User: The target is ribosomal RNA small subunit methyltransferase G from Alphaproteobacteria, and the binder is a nanobody.

Target sequence: MTKNEIIKLYDIKKDKVILIDRYLKHLKKNNTQINLVGRSTLFNAWDRHVSDSLQLTQFIKNKKSKIIDLGTGAGIPGIIISIMGYNNIVMVDSKKKKIEFVKSCLSLLPIKPTLINSRIEDMKKITADFIVARALSPLFKLINYSLFFANNNTTMVFLKGRSVNIEINEAKKKFFFNYNLYKTKTSGDGFVVKIKNIKRK

Starting nanobody: QVQLVESGGGLVQAGGSLRLSCAASGSISSDNIMGWYRQAPGKQRELVAAISSEGFTAYADSVKGRFTISRDNAKNTVYLQMNSLKPGDTAVYYCNLIDYLEDDSREYWGQGTQVTVSS

Structure prediction before any mutation:
């Protein structure tokens, strides 16, 4: 999908388009030194990084919901979600250089996510309404990490690729959970996995 | 930079067997999924079999009981034993790797190896 098609699909206002472009320009500049994302993905970053993050917001109707972005990396999806007006977001990564990059984005953007440089297992327990992640680990590991932040009302919303069905079947060997699969609207090969009611087997 | 090198394709009569192998060159993480996809002329690429680094396997219904996937983690190599081959198994077989890195997942494809099953 093109940038203009994505803007139309999600009805993105001009001021937010400007902010997203500013983030992407900063990402491109810094990726030459830090390897924040795959270089080939920068050619079509609206399609590869922005569109899937926007689709996640469709699962989070209340903009006041508490959101945790696990393994935020370059700030995807967390920065995009925050630009879209979701202000109660915590972005976690164990790598100091990743968190420093995200922090540098905040000087350019009118957003105030909470940034945590920590391993998940070292964090104070906090609960969330939504847990989001992209490409951090196999699904069974994402579910395991999510238990640290989940209560009975927590919804997990993960970006996954073509292996999603294999990963679901693998995770079902270790956990009980309910799930729904949604194809990504702007990418041909991706899925959003919505998960609730996790229990260890 | 990871590269996938397939081998073992060829021509075989129906009912015969082939063994495909795919070696991943370069450094890959401990969290990955290796597998085989196939594409027949005029059709979309479809899953054949996959195996996680922890040994969990998945198979397409059309190959269950005939094909066996295995891997050697020390060699970063995946194998597909294909028994009781049918003409409908004729396709280009592609090795696939999904490698879970700390800040991204990366997907790699081999160049493909032709499997032709004659009746």
């Amino acid at each position: 999908m093109t940038k203009n098609e994505i803007i139309k699909l999600y009805d993105i206002k001009k001021d937010k388009v400007i902010l997203i472009d500013r983030y992407l320009k900063h990402l491109k500049k810094n990726n030459t030194q830090i390897n924040l994302v795959g270089r080939s993905t920068l050619f079509n970053a609206w399609d590869r990084h922005v569109s899937d993050s926007l689709q996640l917001t469709q699962f989070i109707k209340n903009k006041k919901s508490k959101i945790i972005d696990l393994g935020t990396g370059a700030g995807i999806p967390g920065i995009i979600i925050s630009i879209m007006g979701y202000n109660n977001i915590v972005m976690v990564d164990s790598k100091k250089k990743k968190i420093e990059f995200v922090k540098s984005c905040l000087s350019l953007l009118p957003i105030k996510p909470t940034l945590i440089n920590s391993r998940i297992e070292d964090m104070k327990k906090i609960t969330a309404d939504f847990i989001v992640a992209r490409a951090l680990s196999p699904l069974f590991k994402l579910i395991n990490y999510s238990l640290f932040f989940a209560n009975n009302n927590t919804t997990m919303v993960f970006l996954k690729g073509r292996s999603v069905n294999i990963e679901i079947n693998e995770a079902k060997k270790k956990f009980f959970f309910n799930y729904n699969l949604y194809k990504t609207k702007t990418s041909g090969d991706g899925f959003v996995v919505k998960i609730k009611n996790i229990k260890r087997k | 930079q990871v590269q996938l090198v397939e081998s073992g394709g060829g021509l075989v009569q129906a009912g015969g067997s082939l063994r495909l192998s795919c070696a991943a060159s370069g450094s890959i993480s401990s969290d990955n999924i290796m597998g085989w996809y196939r594409q027949a002329p005029g059709k979309q690429r479809e899953l054949v079999a996959a195996i996680s680094s922890e040994g969990f396997t998945a198979y397409a219904d059309s190959v269950k009981g005939r094909f066996t996937i295995s891997r050697d983690n020390a060699k970063n190599t995946v194998y597909l034993q294909m028994n009781s081959l049918k003409p409908g198994d004729t396709a280009v077989y592609y090795c696939n790797l999904i490698d879970y890195l700390e800040d991204d997942s990366r997907e790699y494809w081999g160049q493909g190896t032709q499997v032709t099953v004659s009746s």

What is the site like?

Advisor: It spans a helical face of the target around I166 and E170, a patch around P138 and K141, and loops bearing G73, K95 and R162. Numbering is sequential along each chain, not by an antibody scheme. All structures and outcomes here are computed predictions, plausible but unconfirmed by measurement.

User: What does D to E at position 104, in the binder's CDR3, do?

Advisor: It is predicted to be neutral, so the starting design remains the current lead. Aspartate only grazes target G38, R134 and A135, and glutamate is similarly peripheral, near V37, G38 and A135.

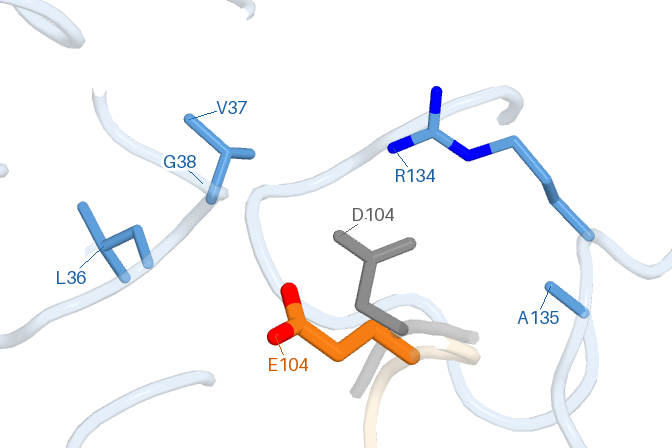
D to E at position 104 near target G38 and A135, with the old side chain gray, the new one orange and target residues blue. These views use one predicted model apiece and draw its polar contacts as dashes; the text counts only contacts that most of the models share.

User: And Y to V at position 100, also in CDR3?

Advisor: This mutant is predicted to be strongly deleterious. The tyrosine lies against target S137, P138 and E167 and hydrogen-bonds to E167. With valine, the binder cannot be placed reliably, perhaps because a short side chain cannot cover that surface.

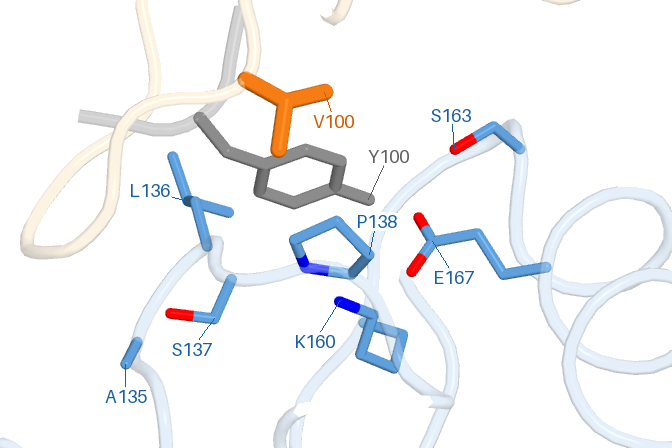
Y to V at position 100, with target S137, P138 and E167.

User: What about Y to H at position 100?

Advisor: Histidine is also predicted to destabilize the complex greatly. No dependable arrangement emerges, but a smaller, more polar ring seems a poor substitute for tyrosine against target P138.

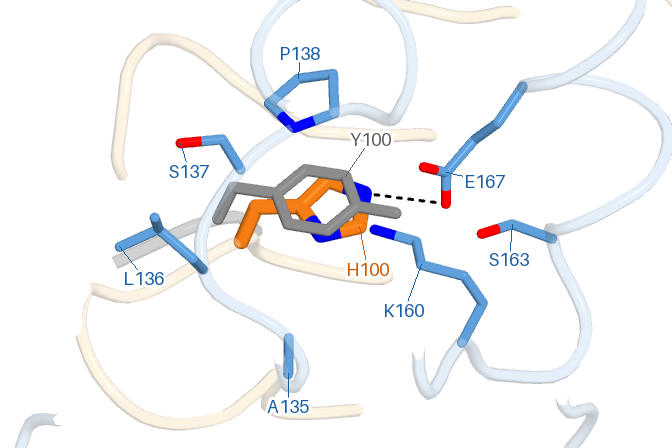
Y to H at position 100, with target S137, P138 and E167.

User: How does D to S at position 103, in CDR3, fare?

Advisor: It is predicted to be strongly beneficial and becomes the current lead. Aspartate's salt bridge with target K98 gives way to a serine contact with G73. A small neutral group may fit this glycine-rich region better than a carboxylate, which is costly to strip of water.

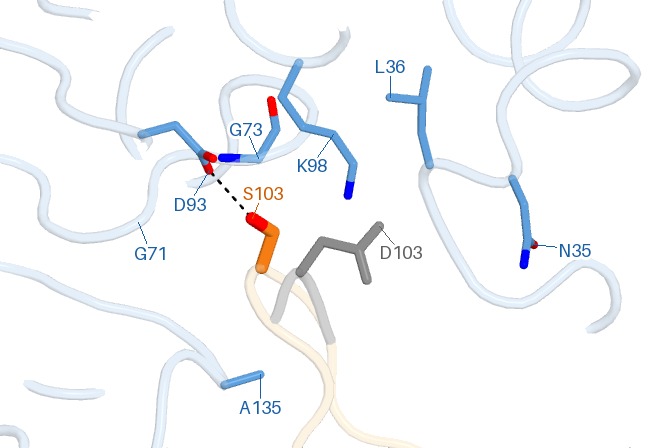
D to S at position 103, with target G73, D93 and K98.

User: And I to L at position 33, in CDR1?

Advisor: Leucine is predicted to stabilize the complex and is carried forward. Contact shifts from target E167 to I166, plausibly a better hydrophobic partner. However, binder Y100 loses a hydrogen bond to target S163, and binder E102 and S105 lose interactions with target K95 and A135, so the contacts explain the gain only partly.

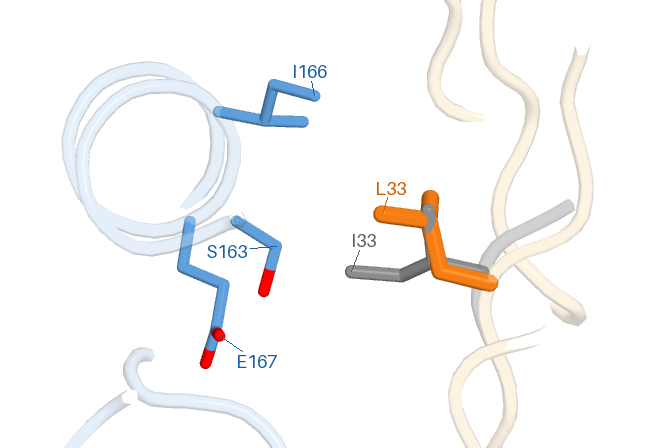
I to L at position 33, with target I166 and E167.

User: What about S to L at position 52, in CDR2, with S to T at position 103?

Advisor: The pair is predicted to be strongly deleterious. Leucine touches target E170 but cannot keep serine's hydrogen bond to it. Binder S103 only skims target A135 in the current lead, whereas threonine meets G73 and A74 and forms hydrogen bonds with L36 and R134. Losing a partner for the carboxylate may outweigh those gains, though neither replacement is isolated.

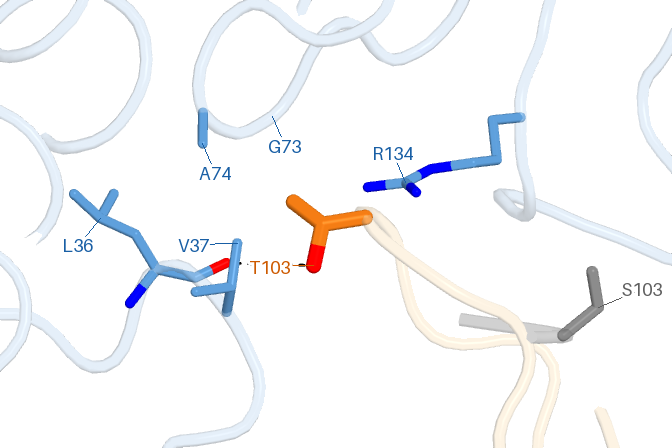
S to T at position 103 near target L36, G73 and R134, with the old binder laid onto the new pose.

User: And E to Y at position 54, in CDR2, with Y to W at position 100?

Advisor: Together they are predicted to be beneficial, and both enter the current lead. Position 54 trades a salt bridge with target K141 for a hydrogen bond to it and contact with F140. Tryptophan keeps target S137, P138 and E167 and adds L136. Binder S103 also gains contact with target G71 and hydrogen bonds to D93 and K98. Broader aromatic coverage probably helps, but the credit cannot be divided.

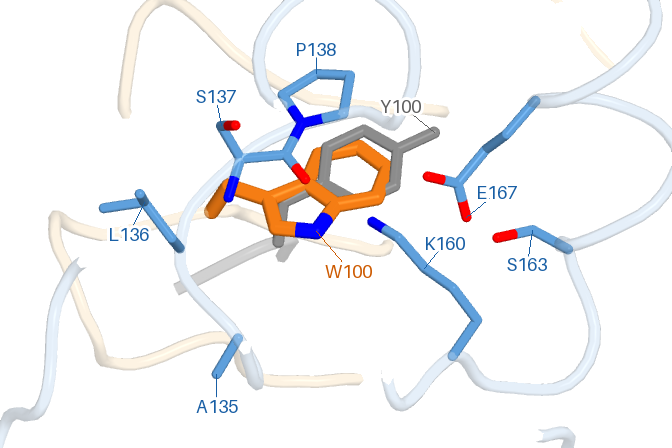
Y to W at position 100, with target L136, P138 and E167.

User: What of F to Y at position 56, in CDR2, with E to T at position 107, in CDR3?

Advisor: This mutant is predicted to destabilize the complex severely. Either ring rests on target I166, N169, E170 and K173, but threonine loses the salt bridge with R162. Binder Y37 also leaves that arginine, among other shifts, suggesting that the damage centres there.

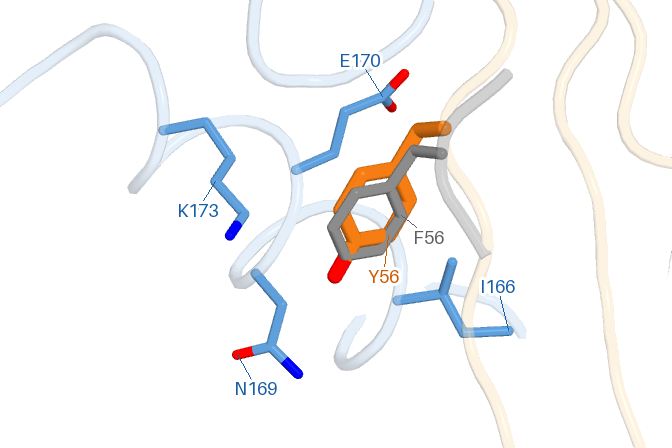
F to Y at position 56, with target I166, N169, E170 and K173.

User: How about Y to D at position 54 with F to M at position 56?

Advisor: The combination is predicted to be highly deleterious, and its placement is uncertain. It removes the rings lying against target F140 and the I166 helix, and may put negative charge near E170. Either replacement could be responsible.

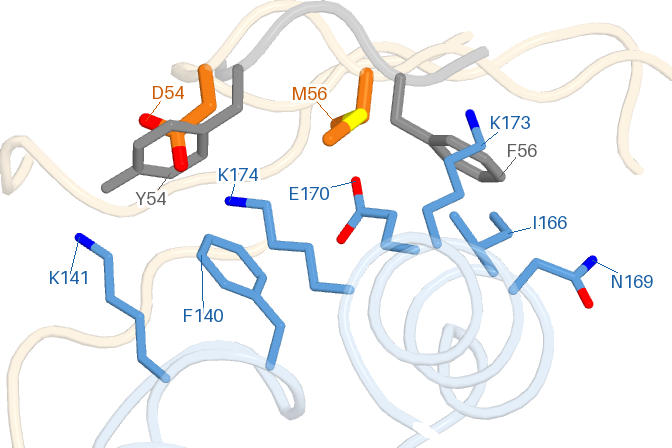
Y to D at position 54 and F to M at position 56, with target F140, I166 and E170.

User: And L to F at position 33?

Advisor: Phenylalanine is predicted to be deleterious. It keeps leucine's contact with target I166 and adds S163, E167 and E170. Those additions are polar, so the ring may shield them from water without offering hydrogen bonds.

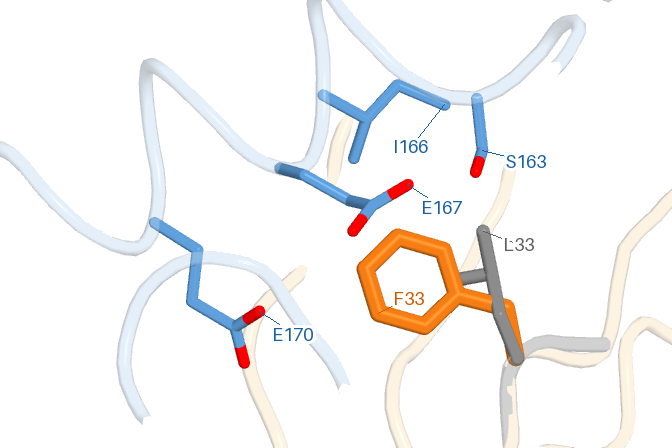
L to F at position 33, with target S163, I166, E167 and E170.

User: What about L to W at position 33?

Advisor: Tryptophan is predicted to destabilize the complex greatly. It still meets target I166, but binder S103 shifts from target G71 to G73 and loses its hydrogen bonds to D93 and K98. Bulk here may disturb how CDR3 sits, despite some new contacts.

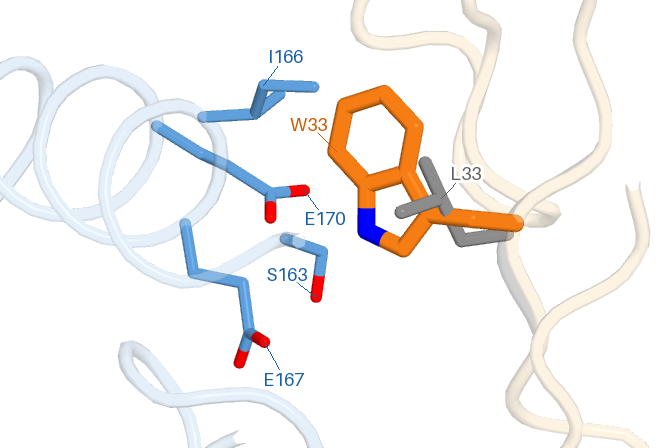
L to W at position 33, with target I166 and E167.

User: What happens with D to Q at position 31, in CDR1, and D to I at position 104?

Advisor: They are predicted to be strongly deleterious. Glutamine reduces a salt bridge with target K141 to a hydrogen bond and gives up P138. Position 104 loses the backbone hydrogen bond it makes to target A135 in the current lead, leaving only glancing contacts. Either loss could matter.

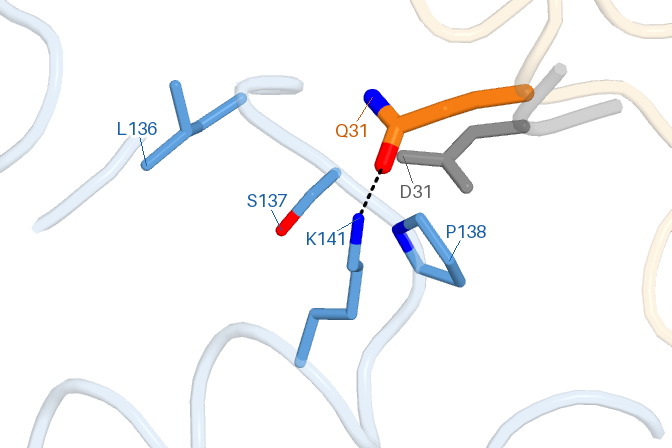
D to Q at position 31, with target P138 and K141.

User: And S to D at position 52 with S to D at position 103?

Advisor: This mutant is predicted to destabilize the complex severely, with no trustworthy binding geometry. The serines hydrogen-bond to target E170 and D93 respectively, so aspartates would probably face repulsion at both sites.

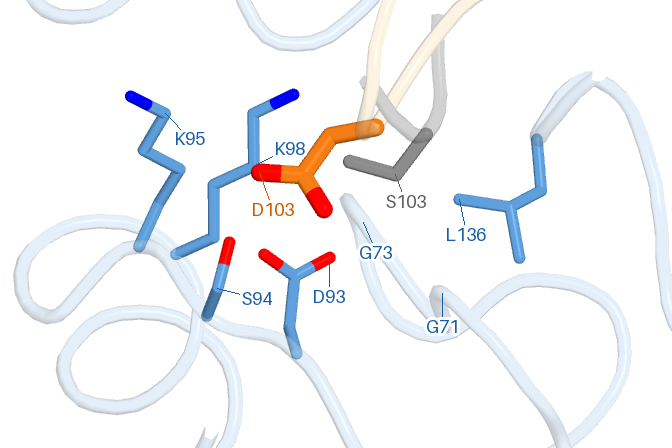
S to D at position 103 near target D93 and K98, with the mutant laid onto the earlier design's pose.

User: What does F to Y at position 56 do alone?

Advisor: It is predicted to be neutral, and the current lead keeps phenylalanine. Both rings cover target I166, N169, E170 and K173. This points to E to T at position 107 as the likely cause of the earlier pair's decline.

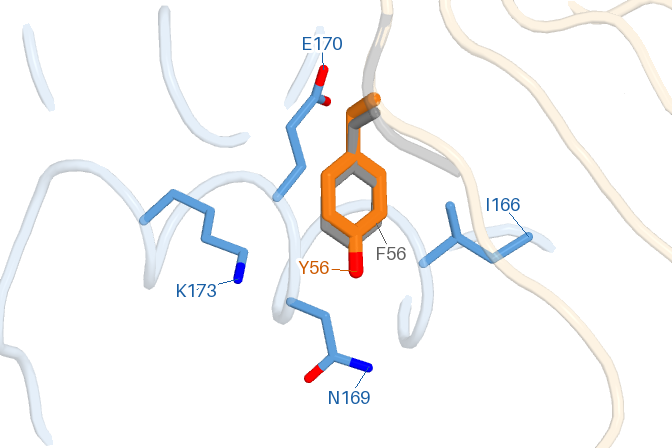
F to Y at position 56, beside target I166 and K173.

User: How about Y to F at position 54 with S to G at position 105, in CDR3?

Advisor: The pair is predicted to be highly deleterious. Phenylalanine contacts target P138, F140 and K141 but lacks the hydroxyl that bonds to K141. Glycine loses the backbone hydrogen bond with target A135 and may loosen the loop. Binder D31 also loses packing, and new hydrogen bonds elsewhere apparently do not compensate.

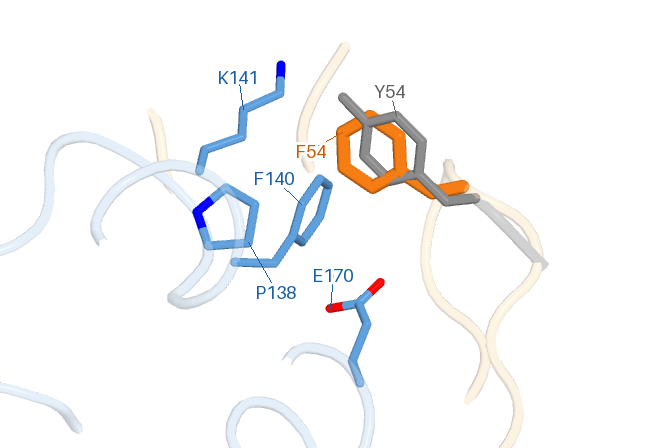
Y to F at position 54, with target P138, F140 and K141.

User: And F to K at position 56 with E to A at position 102, in CDR3?

Advisor: These are predicted to destabilize the complex greatly, leaving the binder's position unresolved. Lysine replaces the ring on the target helix, while alanine cannot reproduce glutamate's salt bridge with target K95 or hydrogen bond to S94. Their separate costs are unknown.

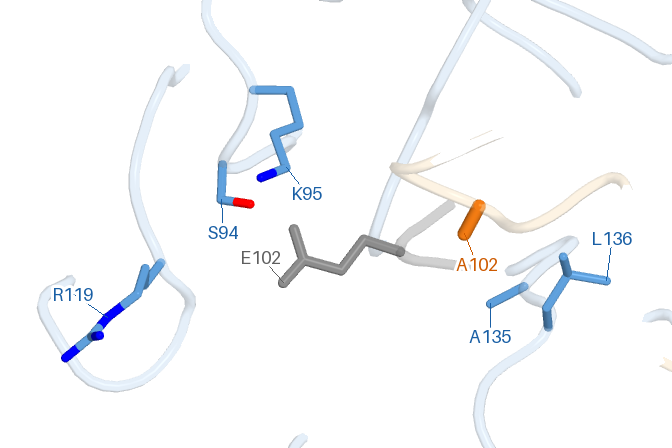
E to A at position 102, with target S94 and K95.

User: What about F to L at position 56 with A to E at position 58, in CDR2?

Advisor: This mutant is predicted to be strongly deleterious. Leucine no longer reaches target K173, and glutamate sets a charge against I166, where alanine sits in the current lead. Binder L47 also loses that isoleucine, suggesting a disrupted hydrophobic patch.

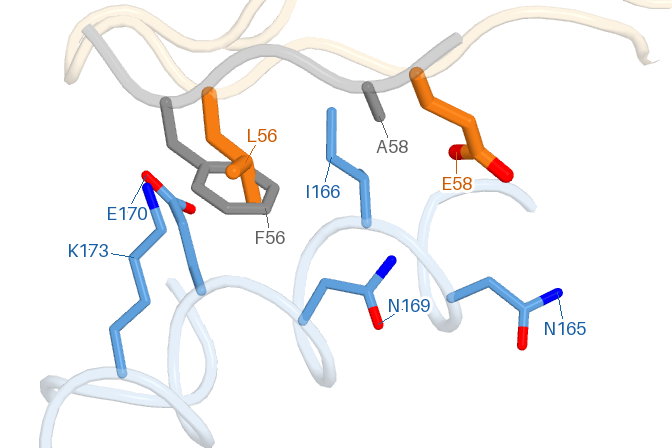
F to L at position 56 and A to E at position 58, with target I166 and K173.

User: And A to M at position 50, in CDR2, with S to R at position 52?

Advisor: Together they are predicted to destabilize the complex severely. Methionine meets target I166 more fully than alanine, and arginine turns serine's hydrogen bond with E170 into a salt bridge. Yet binder Y54 loses target F140 and K141, and binder F56 loses target I166. The larger side chains may crowd out their aromatic neighbours.

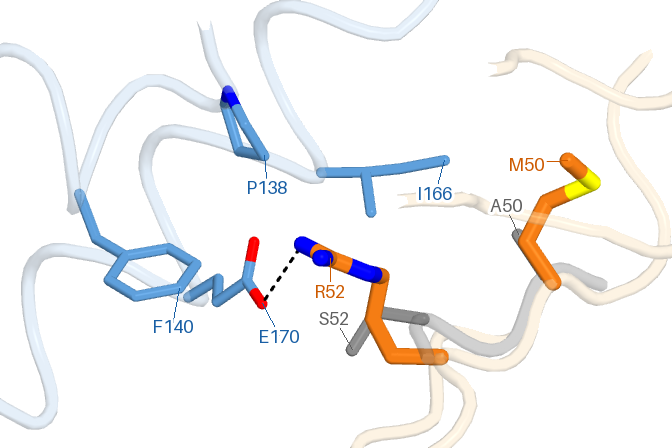
A to M at position 50 and S to R at position 52, with target F140, I166 and E170.

User: Which design is best overall?

Advisor: It combines I to L at position 33, E to Y at position 54, Y to W at position 100 and D to S at position 103. Relative to the start, these are predicted to stabilize the complex greatly, and the modelled interface is confident.

Final nanobody: QVQLVESGGGLVQAGGSLRLSCAASGSISSDNLMGWYRQAPGKQRELVAAISSYGFTAYADSVKGRFTISRDNAKNTVYLQMNSLKPGDTAVYYCNLIDWLESDSREYWGQGTQVTVSS

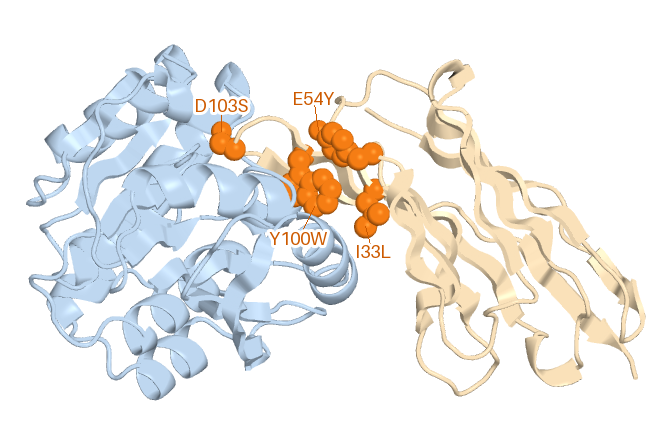
The final complex, with the target pale blue, the binder pale orange and side chains that differ from the start as orange spheres.

User: What does this target want from a binder?

Advisor: The predictions favor large aromatics: tryptophan or tyrosine at position 100 over target P138, tyrosine at 54 beside target F140 and K141, and phenylalanine or tyrosine at 56 along the helix. Around target I166, they favor modest hydrophobic groups, namely binder L33, L47 and A58.

Small neutral hydrogen-bond donors suit positions 52 and 103, which face target carboxylates. The favored design also pairs binder D31, E102 and E107 with target K141, K95 and R162 respectively, and holds the backbone at positions 104 and 105 against target A135, although much of this evidence comes from paired replacements.

The predictions argue against smaller side chains at 100, aromatic bulk at 33, aspartate at 103 and, less certainly, bulk or charge at 50, 52 and 58. An added contact may be worth little if it displaces those already there.